Designing an antibody Fv against thrombospondin type-1 domain-containing protein 7A

The target is a TSP type-1 domain of human thrombospondin type-1 domain-containing protein 7A.

Target sequence: ELYDWRLGPWNQCQPVISKSLEKPLECIKGEEGIQVREIACIQKDKDIPAEDIICEYFEPKPLLEQACLIPCQ

Starting Fv, numbered sequentially along each chain: VH: QVQLVQSGAEVKKPGASVKVSCKASGYTLTNAFFHWVRQAPGQGLEWMGYILFFKGRTKYAQNFQDRVTMTRDTSISTAYMELSRLRSDDTAVYYCARQELPSDGRKRIYWGQGTTVTVSS VL: DIVMSQSPSSLSASVGDRVTITCKSSQSLLLRIYGKYSLAWYQQKPGKSPKLLIYWADIRASGVPDRFSGSGSGTDFTLTISSLQPEDFATYYCQQYRRGYTFGQGTKLEIK

The predicted pose of the binder on its target:
Amino acid sequence: ELYDWRLGPWNQCQPVISKSLEKPLECIKGEEGIQVREIACIQKDKDIPAEDIICEYFEPKPLLEQACLIPCQ
Amino acid sequence: QVQLVQSGAEVKKPGASVKVSCKASGYTLTNAFFHWVRQAPGQGLEWMGYILFFKGRTKYAQNFQDRVTMTRDTSISTAYMELSRLRSDDTAVYYCARQELPSDGRKRIYWGQGTTVTVSS
Amino acid sequence: DIVMSQSPSSLSASVGDRVTITCKSSQSLLLRIYGKYSLAWYQQKPGKSPKLLIYWADIRASGVPDRFSGSGSGTDFTLTISSLQPEDFATYYCQQYRRGYTFGQGTKLEIK
């Protein structure tokens, strides 16, 4: 294949945000959050970006987000 | 040279369906994506979805997910878009646009002439 | 869902003028892995279908005259026509393709 999905790393699991609430600084370990990553379609032989639709021709777009457990550092 | 010819204007009543065709001609037997984009009177362009011409896989914009169906007939190089449960605010010009799978990294996208769909009681 | 806002909504200009049209996205269009912006510009003349002018924010499509150029970064993008020609009077749309596909509302460029 001339084109392939390149996957960036998942970010740190974050809580699902409520903008209306003034939150304490306390982290609640083990609560479900969401993590996101960047993906890019690449033209492999030139190592340059291509439009997502081109890679979607060959393979469905990988997940951009997923559920995760907040680790509380 | 790729040319896209769309079916003619349609007048429909609310609740009906419309099916617009888009026929590709010229040197167009390569892999391609057919997009559908509409434009209400005095408004901008709104992407509706695409179909992968040879694979038949579709992706629809969320606003149209439950009302639009995109199909194709590869034997006659024609893509179709069907919109059901029509409302007056579906009145628009509907465009198909054919995006080629690039061989040289350049983006090539060609548009049909548009099909006017009028929804009125 | 990324919203695209264009300004101005319309403008009048004379042949030979330098024209700039701006486009602002509600979210960054940066593809961080490659440092590219998923933004295109289209031209649409009355009664005609759109024509691709610019993609990846600053790359001219094949057959597009050199007087058209694109620039910008992050959320702010500009289409420039360096010396306006009679055939350039049209409506111009920006389009993002970072997440789905969204067009700006358009900028109508009229003869003065």
């Amino acid at each position: 294949e001339l084109y392939d999905w390149r996957l960036g790393p998942w970010n740190q699991c974050q809580p699902v945000i409520s903008k209306s609430l003034e939150k304490p600084l306390e982290c609640i370990k083990g609560e479900e959050g969401i993590q996101v990553r960047e993906i890019a379609c690449i033209q492999k032989d030139k190592d340059i970006p291509a439009e997502d639709i081109i890679c979607e021709y060959f393979e469905p777009k990988p997940l951009l987000e997923q559920a995760c457990l907040i680790p509380c550092q | 040279q790729v040319q896209l010819v769309q079916s003619g204007a349609e007048v429909k009543k609310p609740g009906a369906s419309v099916k617009v065709s888009c026929k590709a001609s010229g040197y167009t037997l390569t892999n391609a994506f057919f997009h559908w984009v509409r434009q209400a009177p005095g408004q901008g362009l709104e992407w509706m979805g695409y179909i992968l011409f040879f694979k038949g896989r579709t992706k629809y914009a969320q606003n149209f997910q439950d009302r639009v169906t995109m199909t194709r007939d590869t034997s006659i190089s024609t893509a179709y878009m069907e919109l059901s449960r029509l409302r007056s605010d579906d009145t628009a010009v509907y465009y198909c646009a054919r995006q080629e799978l690039p061989s040289d990294g350049r983006k090539r996208i060609y548009w049909g002439q548009g099909t006017t769909v009028t929804v009125s009681s | 869902d990324i919203v695209m806002s264009q300004s101005p909504s319309s403008l009048s200009a004379s042949v030979g003028d330098r024209v700039t049209i701006t486009c602002k996205s509600s979210q960054s269009l940066l593809l961080r892995i490659y440092g590219k912006y998923s933004l295109a510009w289209y031209q649409q003349k009355p009664g005609k279908s759109p024509k691709l002018l610019i993609y990846w924010a600053d790359i001219r499509a094949s057959g597009v005259p050199d007087r058209f150029s694109g620039s910008g970064s992050g959320t702010d993008f500009t289409l420039t026509i360096s010396s306006l020609q009679p055939e350039d009077f049209a409506t111009y749309y920006c389009q993002q393709y970072r997440r789905g596909y969204t067009f700006g509302q358009g900028t109508k460029l009229e003869i003065k």

Every structure and outcome here comes from a computed prediction, not from a measurement.

1. Can VH P102->F / VL Y37->N be regarded as beneficial for engaging the target? No, it is predicted to be detrimental relative to the starting design. VH P102, in CDR-H3, rests against target I54 and hydrogen-bonds through its backbone to target Y3, while VL Y37 in CDR-L1 has no stable contact. The mutant cannot be placed reliably on the target. Losing proline's rigidity may unsettle the loop, but this pair alone cannot tell us which replacement is responsible.

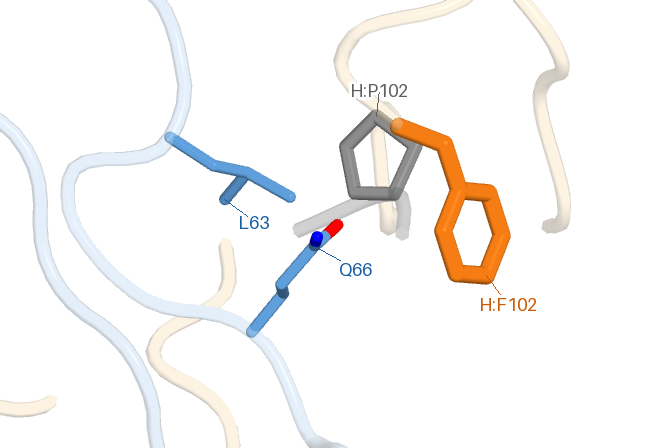
VH P102->F near target L63 and Q66, with the earlier binder overlaid on the new pose, the old side chain gray, the new one orange and target residues blue. These views use one predicted model apiece and draw its polar contacts as dashes; the text goes by what most predictions agree on, which may be fewer bonds.

2. How does VH L52->K / VH K107->H alter the interaction? The modelled interaction is diminished. VH L52, in CDR-H2, lies against target Y57, and VH K107, in CDR-H3, forms a salt bridge with target E51. No dependable pose emerges for the mutant. Either change could be costly, since one puts a charge at a hydrophobic contact and the other offers glutamate a shorter, mostly neutral partner.

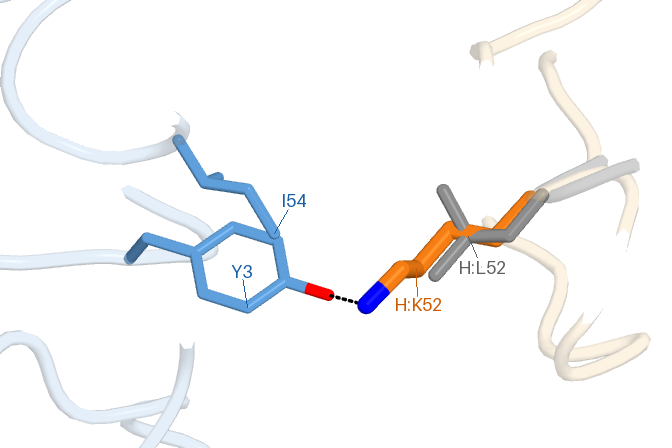
VH L52->K in overlay, with target Y3 and I54.

3. Is the Fv a worse binder after VL L30->Y / VL R99->I? Yes, it is predicted to bind worse than the starting design. VL L30 in CDR-L1 only grazes target E38, and VL R99 in CDR-L3 has no consistent partner. The mutant's placement is uncertain, and such sparse contacts do not explain the loss.

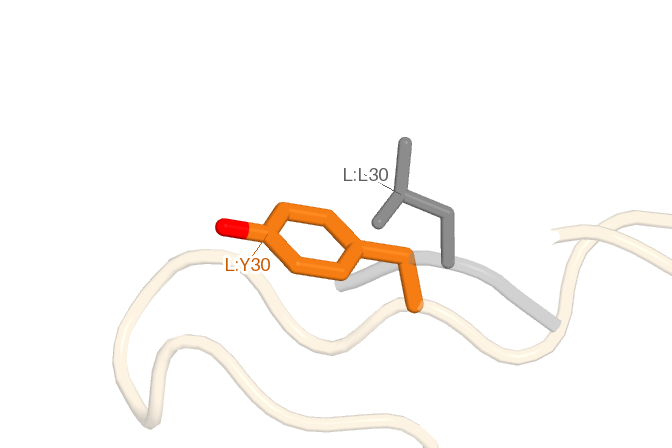
VL L30->Y in overlay, with no target residue close enough to draw.

4. Is VH D104->G worth pursuing? Not for binding, which is expected to stay about the same. This CDR-H3 aspartate just brushes target K46. Glycine removes the charge and frees the backbone, and although the new pose is unresolved, the result suggests that this marginal contact contributes little. The aspartate stays.

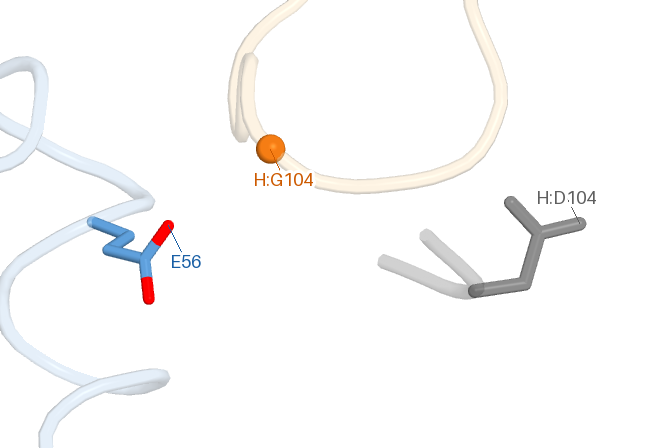
VH D104->G in overlay, with target E56.

5. How does VH P102->V compare with the best design so far? It probably underperforms slightly, by the prediction. Valine keeps a compact hydrophobic group that might suit target I54, but lacks the ring that restrains proline's backbone. Loop shape may therefore matter, though there is no trustworthy pose to confirm it.

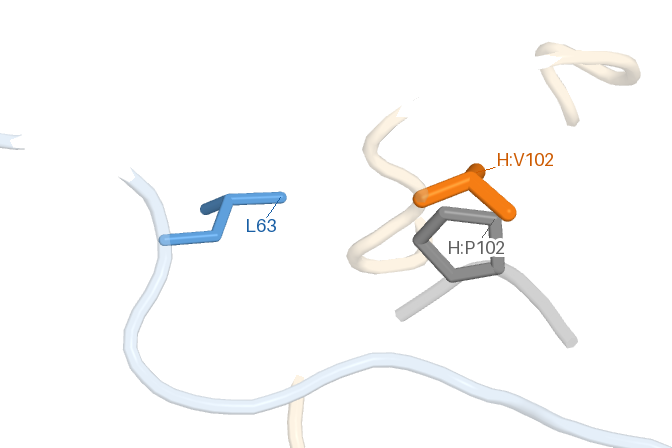
VH P102->V in overlay, with target L63.

6. Can VH Q99->Y be counted as beneficial? No, its computed effect is detrimental. VH Q99, at the base of CDR-H3, hydrogen-bonds to target E51, which VH K107, VL W56 and VL Y97 also surround. The mutant has no well-defined placement. Tyrosine can donate a hydrogen bond too, but its ring may be too large for this crowded spot.

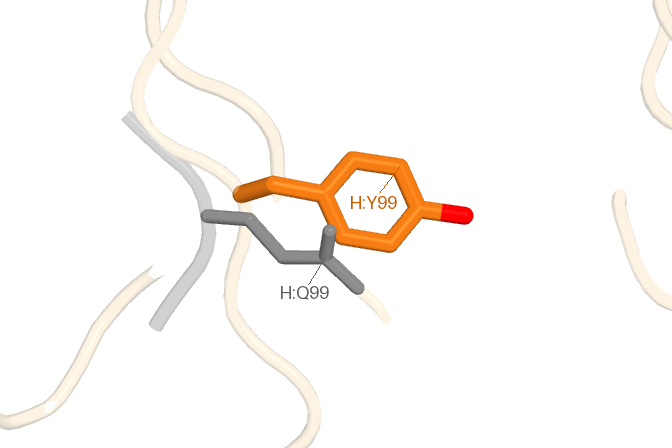
VH Q99->Y in overlay, with no target residue within drawing range.

7. What does VH H35->I / VL R99->V do to the interaction? It is predicted to diminish it slightly, so the starting design remains the best so far. VH H35 in CDR-H1 makes glancing contact with target I53, while VL R99 has no steady contact. Both become branched hydrophobic residues, and the resulting pose is unclear. Both mutants lacking VL R99 have slipped, but neither isolates its role.

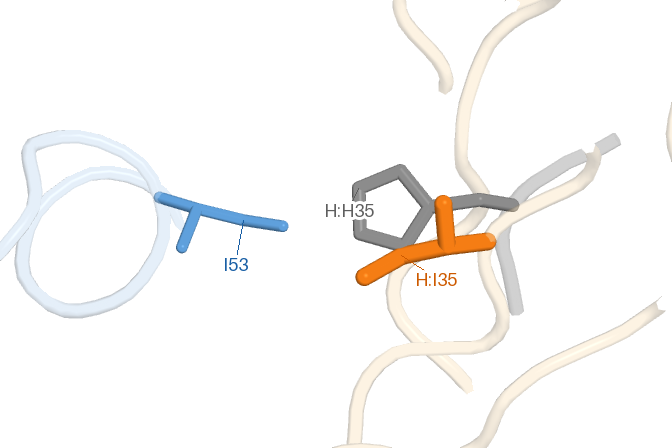
VH H35->I with target I53.

8. Is the Fv a worse binder after VH G105->D / VL I33->S? No, it is predicted to bind better, and both replacements are carried forward. In CDR-L1, VL I33 lies against target R6, E38 and A40. Serine gives up that packing, keeps the backbone hydrogen bond to target E38 and adds one from its side chain. A small hydroxyl plausibly suits this charged patch. In CDR-H3, VH G105 skims target Q43, whereas the aspartate finds no lasting partner. Elsewhere, VH P102 loses its bond to target Y3 and VL R32 its packing against target E38. Serine offers the more visible explanation, but the gain belongs to the pair.

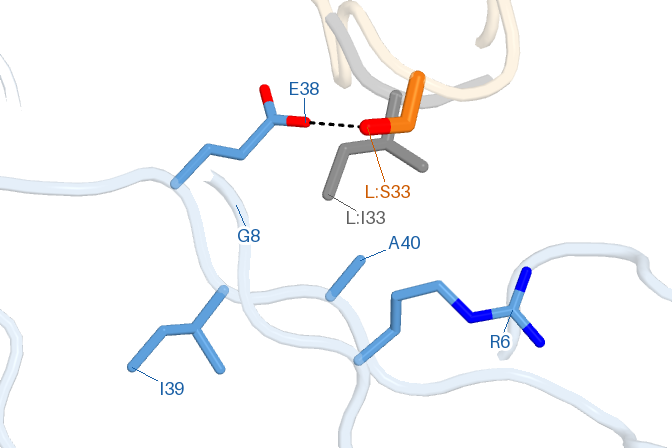
VL I33->S with target R6, G8, E38, I39 and A40.

9. Is VH K55->W / VH K107->R worth pursuing for binding? No, it is expected to bind far worse than the best design so far. VH K55 in CDR-H2 lies along target Y57, and VH K107 pairs with target E51. The mutant finds no convincing pose. Arginine preserves the charge, so its broader tip, the bulk of tryptophan, or both may fit poorly.

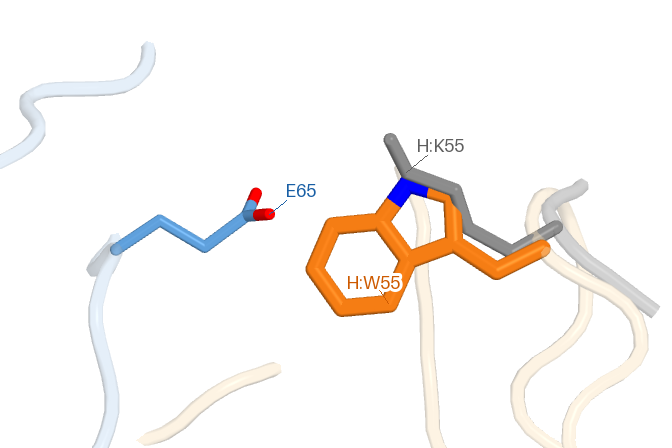
VH K55->W in overlay, with target E65.

10. How does VL K36->W fare against the best design so far? It probably matches it in predicted binding, and is not kept. This CDR-L1 lysine rests on target P49, and tryptophan extends the contact to target I48. Around target Y57, VH T30 gains a backbone hydrogen bond and VH F54 gains packing, while VH N31 and VH K55 lose their packing. VL Y34 also loses its hydrogen bond to target D47. The gains and losses may simply cancel.

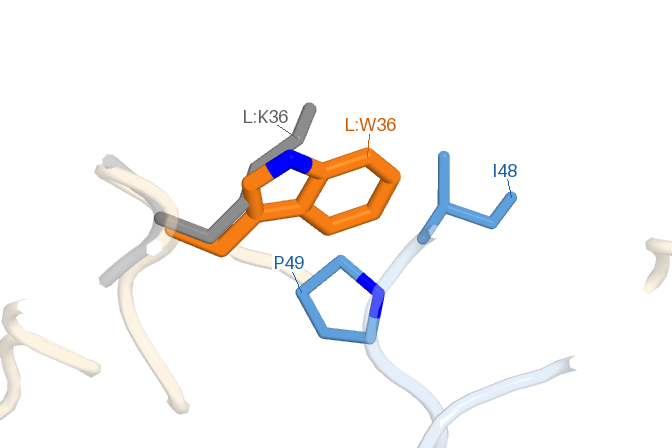
VL K36->W with target I48 and P49.

11. Can VH F54->K / VL R32->I be regarded as beneficial? Yes, the prediction is favorable, and both replacements join the best design so far. VH F54 in CDR-H2 has no stable contact, and lysine only just reaches target Y57. In CDR-L1, VL I32 keeps the backbone hydrogen bond that arginine made to target E38, a bond that needs no particular side chain. VL Y34 loses contact with target D47. Lysine may suit a partly exposed position better than phenylalanine, but the contacts do not account for the improvement, and neither replacement is tested alone.

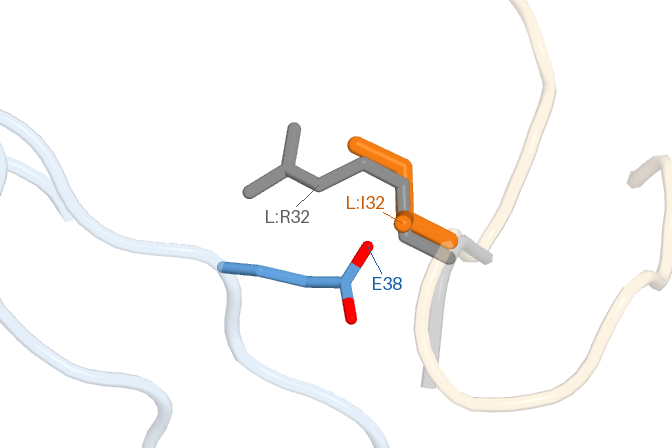
VL R32->I with target E38.

12. How does VH P102->F, now on its own, alter the interaction? The computed interaction is diminished. Proline sits against target I54, whereas phenylalanine meets target Y3. VH D104 gains a hydrogen bond to target Y3, and VL Y34 regains packing with target D47. However, VH L101 leaves target F58, and VH K107 loses its hold on target E51, where VH R106 forms a salt bridge instead. CDR-H3 appears to rearrange, and the new contacts seem not to repay the cost. Together with the valine mutant, this suggests that proline holds a useful loop shape.

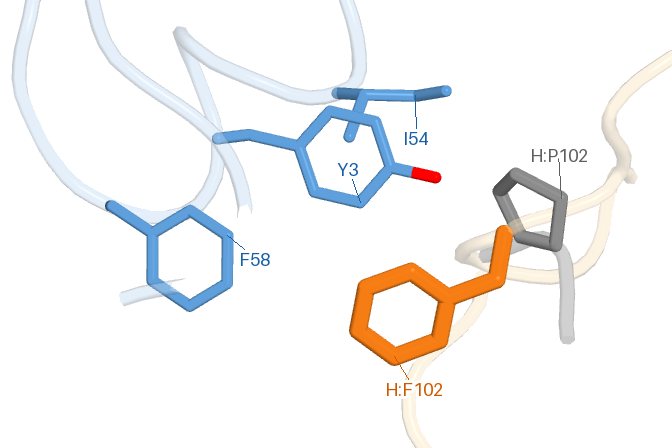
VH P102->F with target Y3, I54 and F58.

13. Is the Fv a worse binder after VL L30->K / VL S33->Y? No, predicted binding is about the same, and the pair is set aside. Lysine, like leucine, scarcely reaches target E38 despite its complementary charge. Tyrosine trades serine's hydrogen bonds to target E38 for packing against target R6. VL I32 likewise swaps its backbone bond for packing with target E38 and I39, and VL L31 leaves target A40. VH K59 loses a salt bridge to target E56 and approaches the like charge of target K61. The new packing may offset these losses, so serine does not appear indispensable.

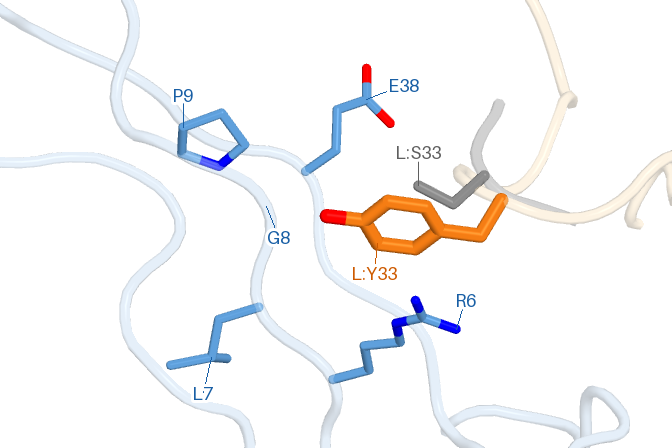
VL S33->Y with target R6, L7, G8, P9 and E38.

14. Is VH K54->W / VL Y101->L worth pursuing? No, its modelled binding is far worse. VH K54 lightly touches target Y57, as VL Y101 in CDR-L3 does target I53, and the mutant cannot be positioned with confidence. Contacts this faint do not explain so large a drop. The tyrosine might support neighboring loops, or the tryptophan might crowd the target's helix.

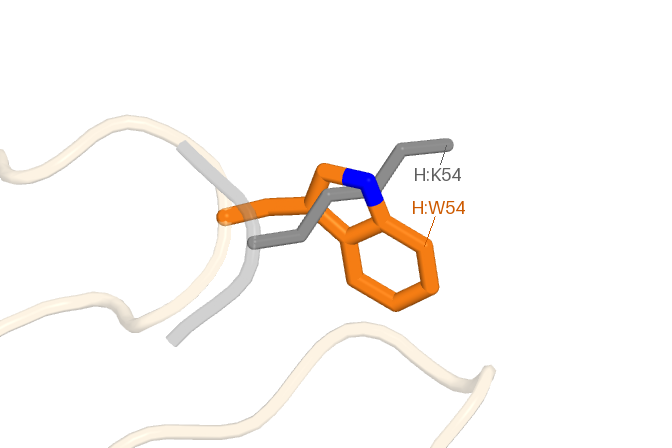
VH K54->W in overlay, with no target residue near enough to show.

15. How does VL K36->T compare with the best design so far? It probably underperforms, according to the prediction. Threonine still meets target P49, but its neighbors shift: VL L31 moves from target A40 to P49, VL I32 loses its backbone bond to target E38, and VL Y34 picks up target D47. VH L101 also leaves target F58, and VH K59 nears target K61. Since tryptophan is tolerated here, the trouble is more likely threonine's short, branched shape than the missing charge.

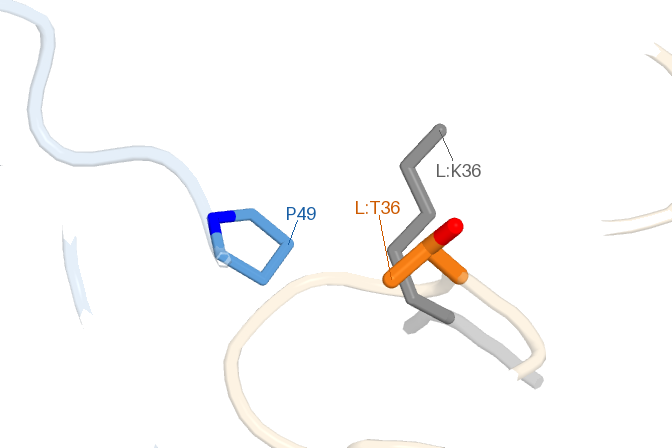
VL K36->T with target P49.

16. Can VL Y37->N, on its own, be regarded as beneficial? Yes, it is predicted to be beneficial, and it is kept. Neither side chain makes steady contact with the target, and the only contact change, VH L101 leaving target F58, does not explain the gain. A smaller polar residue may help CDR-L1 settle. The result also points to VH P102->F as the likelier liability in the first mutant, although the surrounding sequence has since changed.

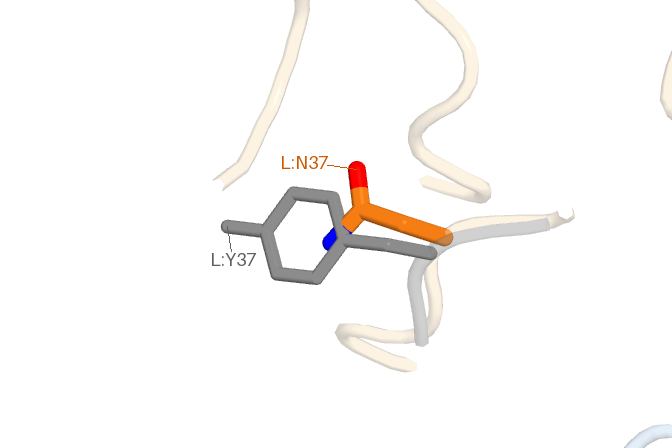
VL Y37->N, with no target residue close enough to draw.

The best design overall carries VH F54->K / VH G105->D / VL R32->I / VL I33->S / VL Y37->N. It is predicted to bind far better than the starting design, with moderate confidence in its modelled interface.

Final sequence: VH: QVQLVQSGAEVKKPGASVKVSCKASGYTLTNAFFHWVRQAPGQGLEWMGYILFKKGRTKYAQNFQDRVTMTRDTSISTAYMELSRLRSDDTAVYYCARQELPSDDRKRIYWGQGTTVTVSS VL: DIVMSQSPSSLSASVGDRVTITCKSSQSLLLISYGKNSLAWYQQKPGKSPKLLIYWADIRASGVPDRFSGSGSGTDFTLTISSLQPEDFATYYCQQYRRGYTFGQGTKLEIK

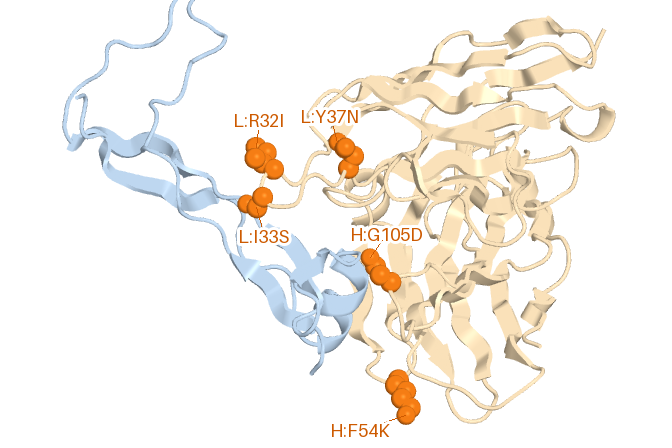
The whole final complex, with the target pale blue, the binder pale orange and side chains that differ from the start as orange spheres.

What, then, does this target want from a binder? Along the helix bearing target I53, I54 and Y57, the predictions favor aromatic and aliphatic surfaces from VH F33, Y50, L52, L101 and P102. Polar groups border them: VH N31, K55 and R57 supply hydrogen bonds, and VH K59 pairs with target E56. At target E51, they favor keeping the amide of VH Q99 and the positive charge of VH K107, flanked by the rings of VL W56 and Y97.

Around target E38, A40 and P49, the favored design uses packing from VL L31 and Y34, backbone hydrogen bonds from VL I32 and S33, and the hydroxyl of VL S33, although tyrosine there is tolerated alongside VL L30->K. The predictions also favor a long or large side chain at VL 36, and asparagine over tyrosine at VL 37, outside the direct contacts.

They argue against replacing VH P102, putting tyrosine at VH 99 or shortening VL K36 to threonine. On the weaker evidence of paired replacements, they also discourage disturbing VH L52, VH K107, VL R99 or VL Y101, and placing tryptophan at VH 54 or 55.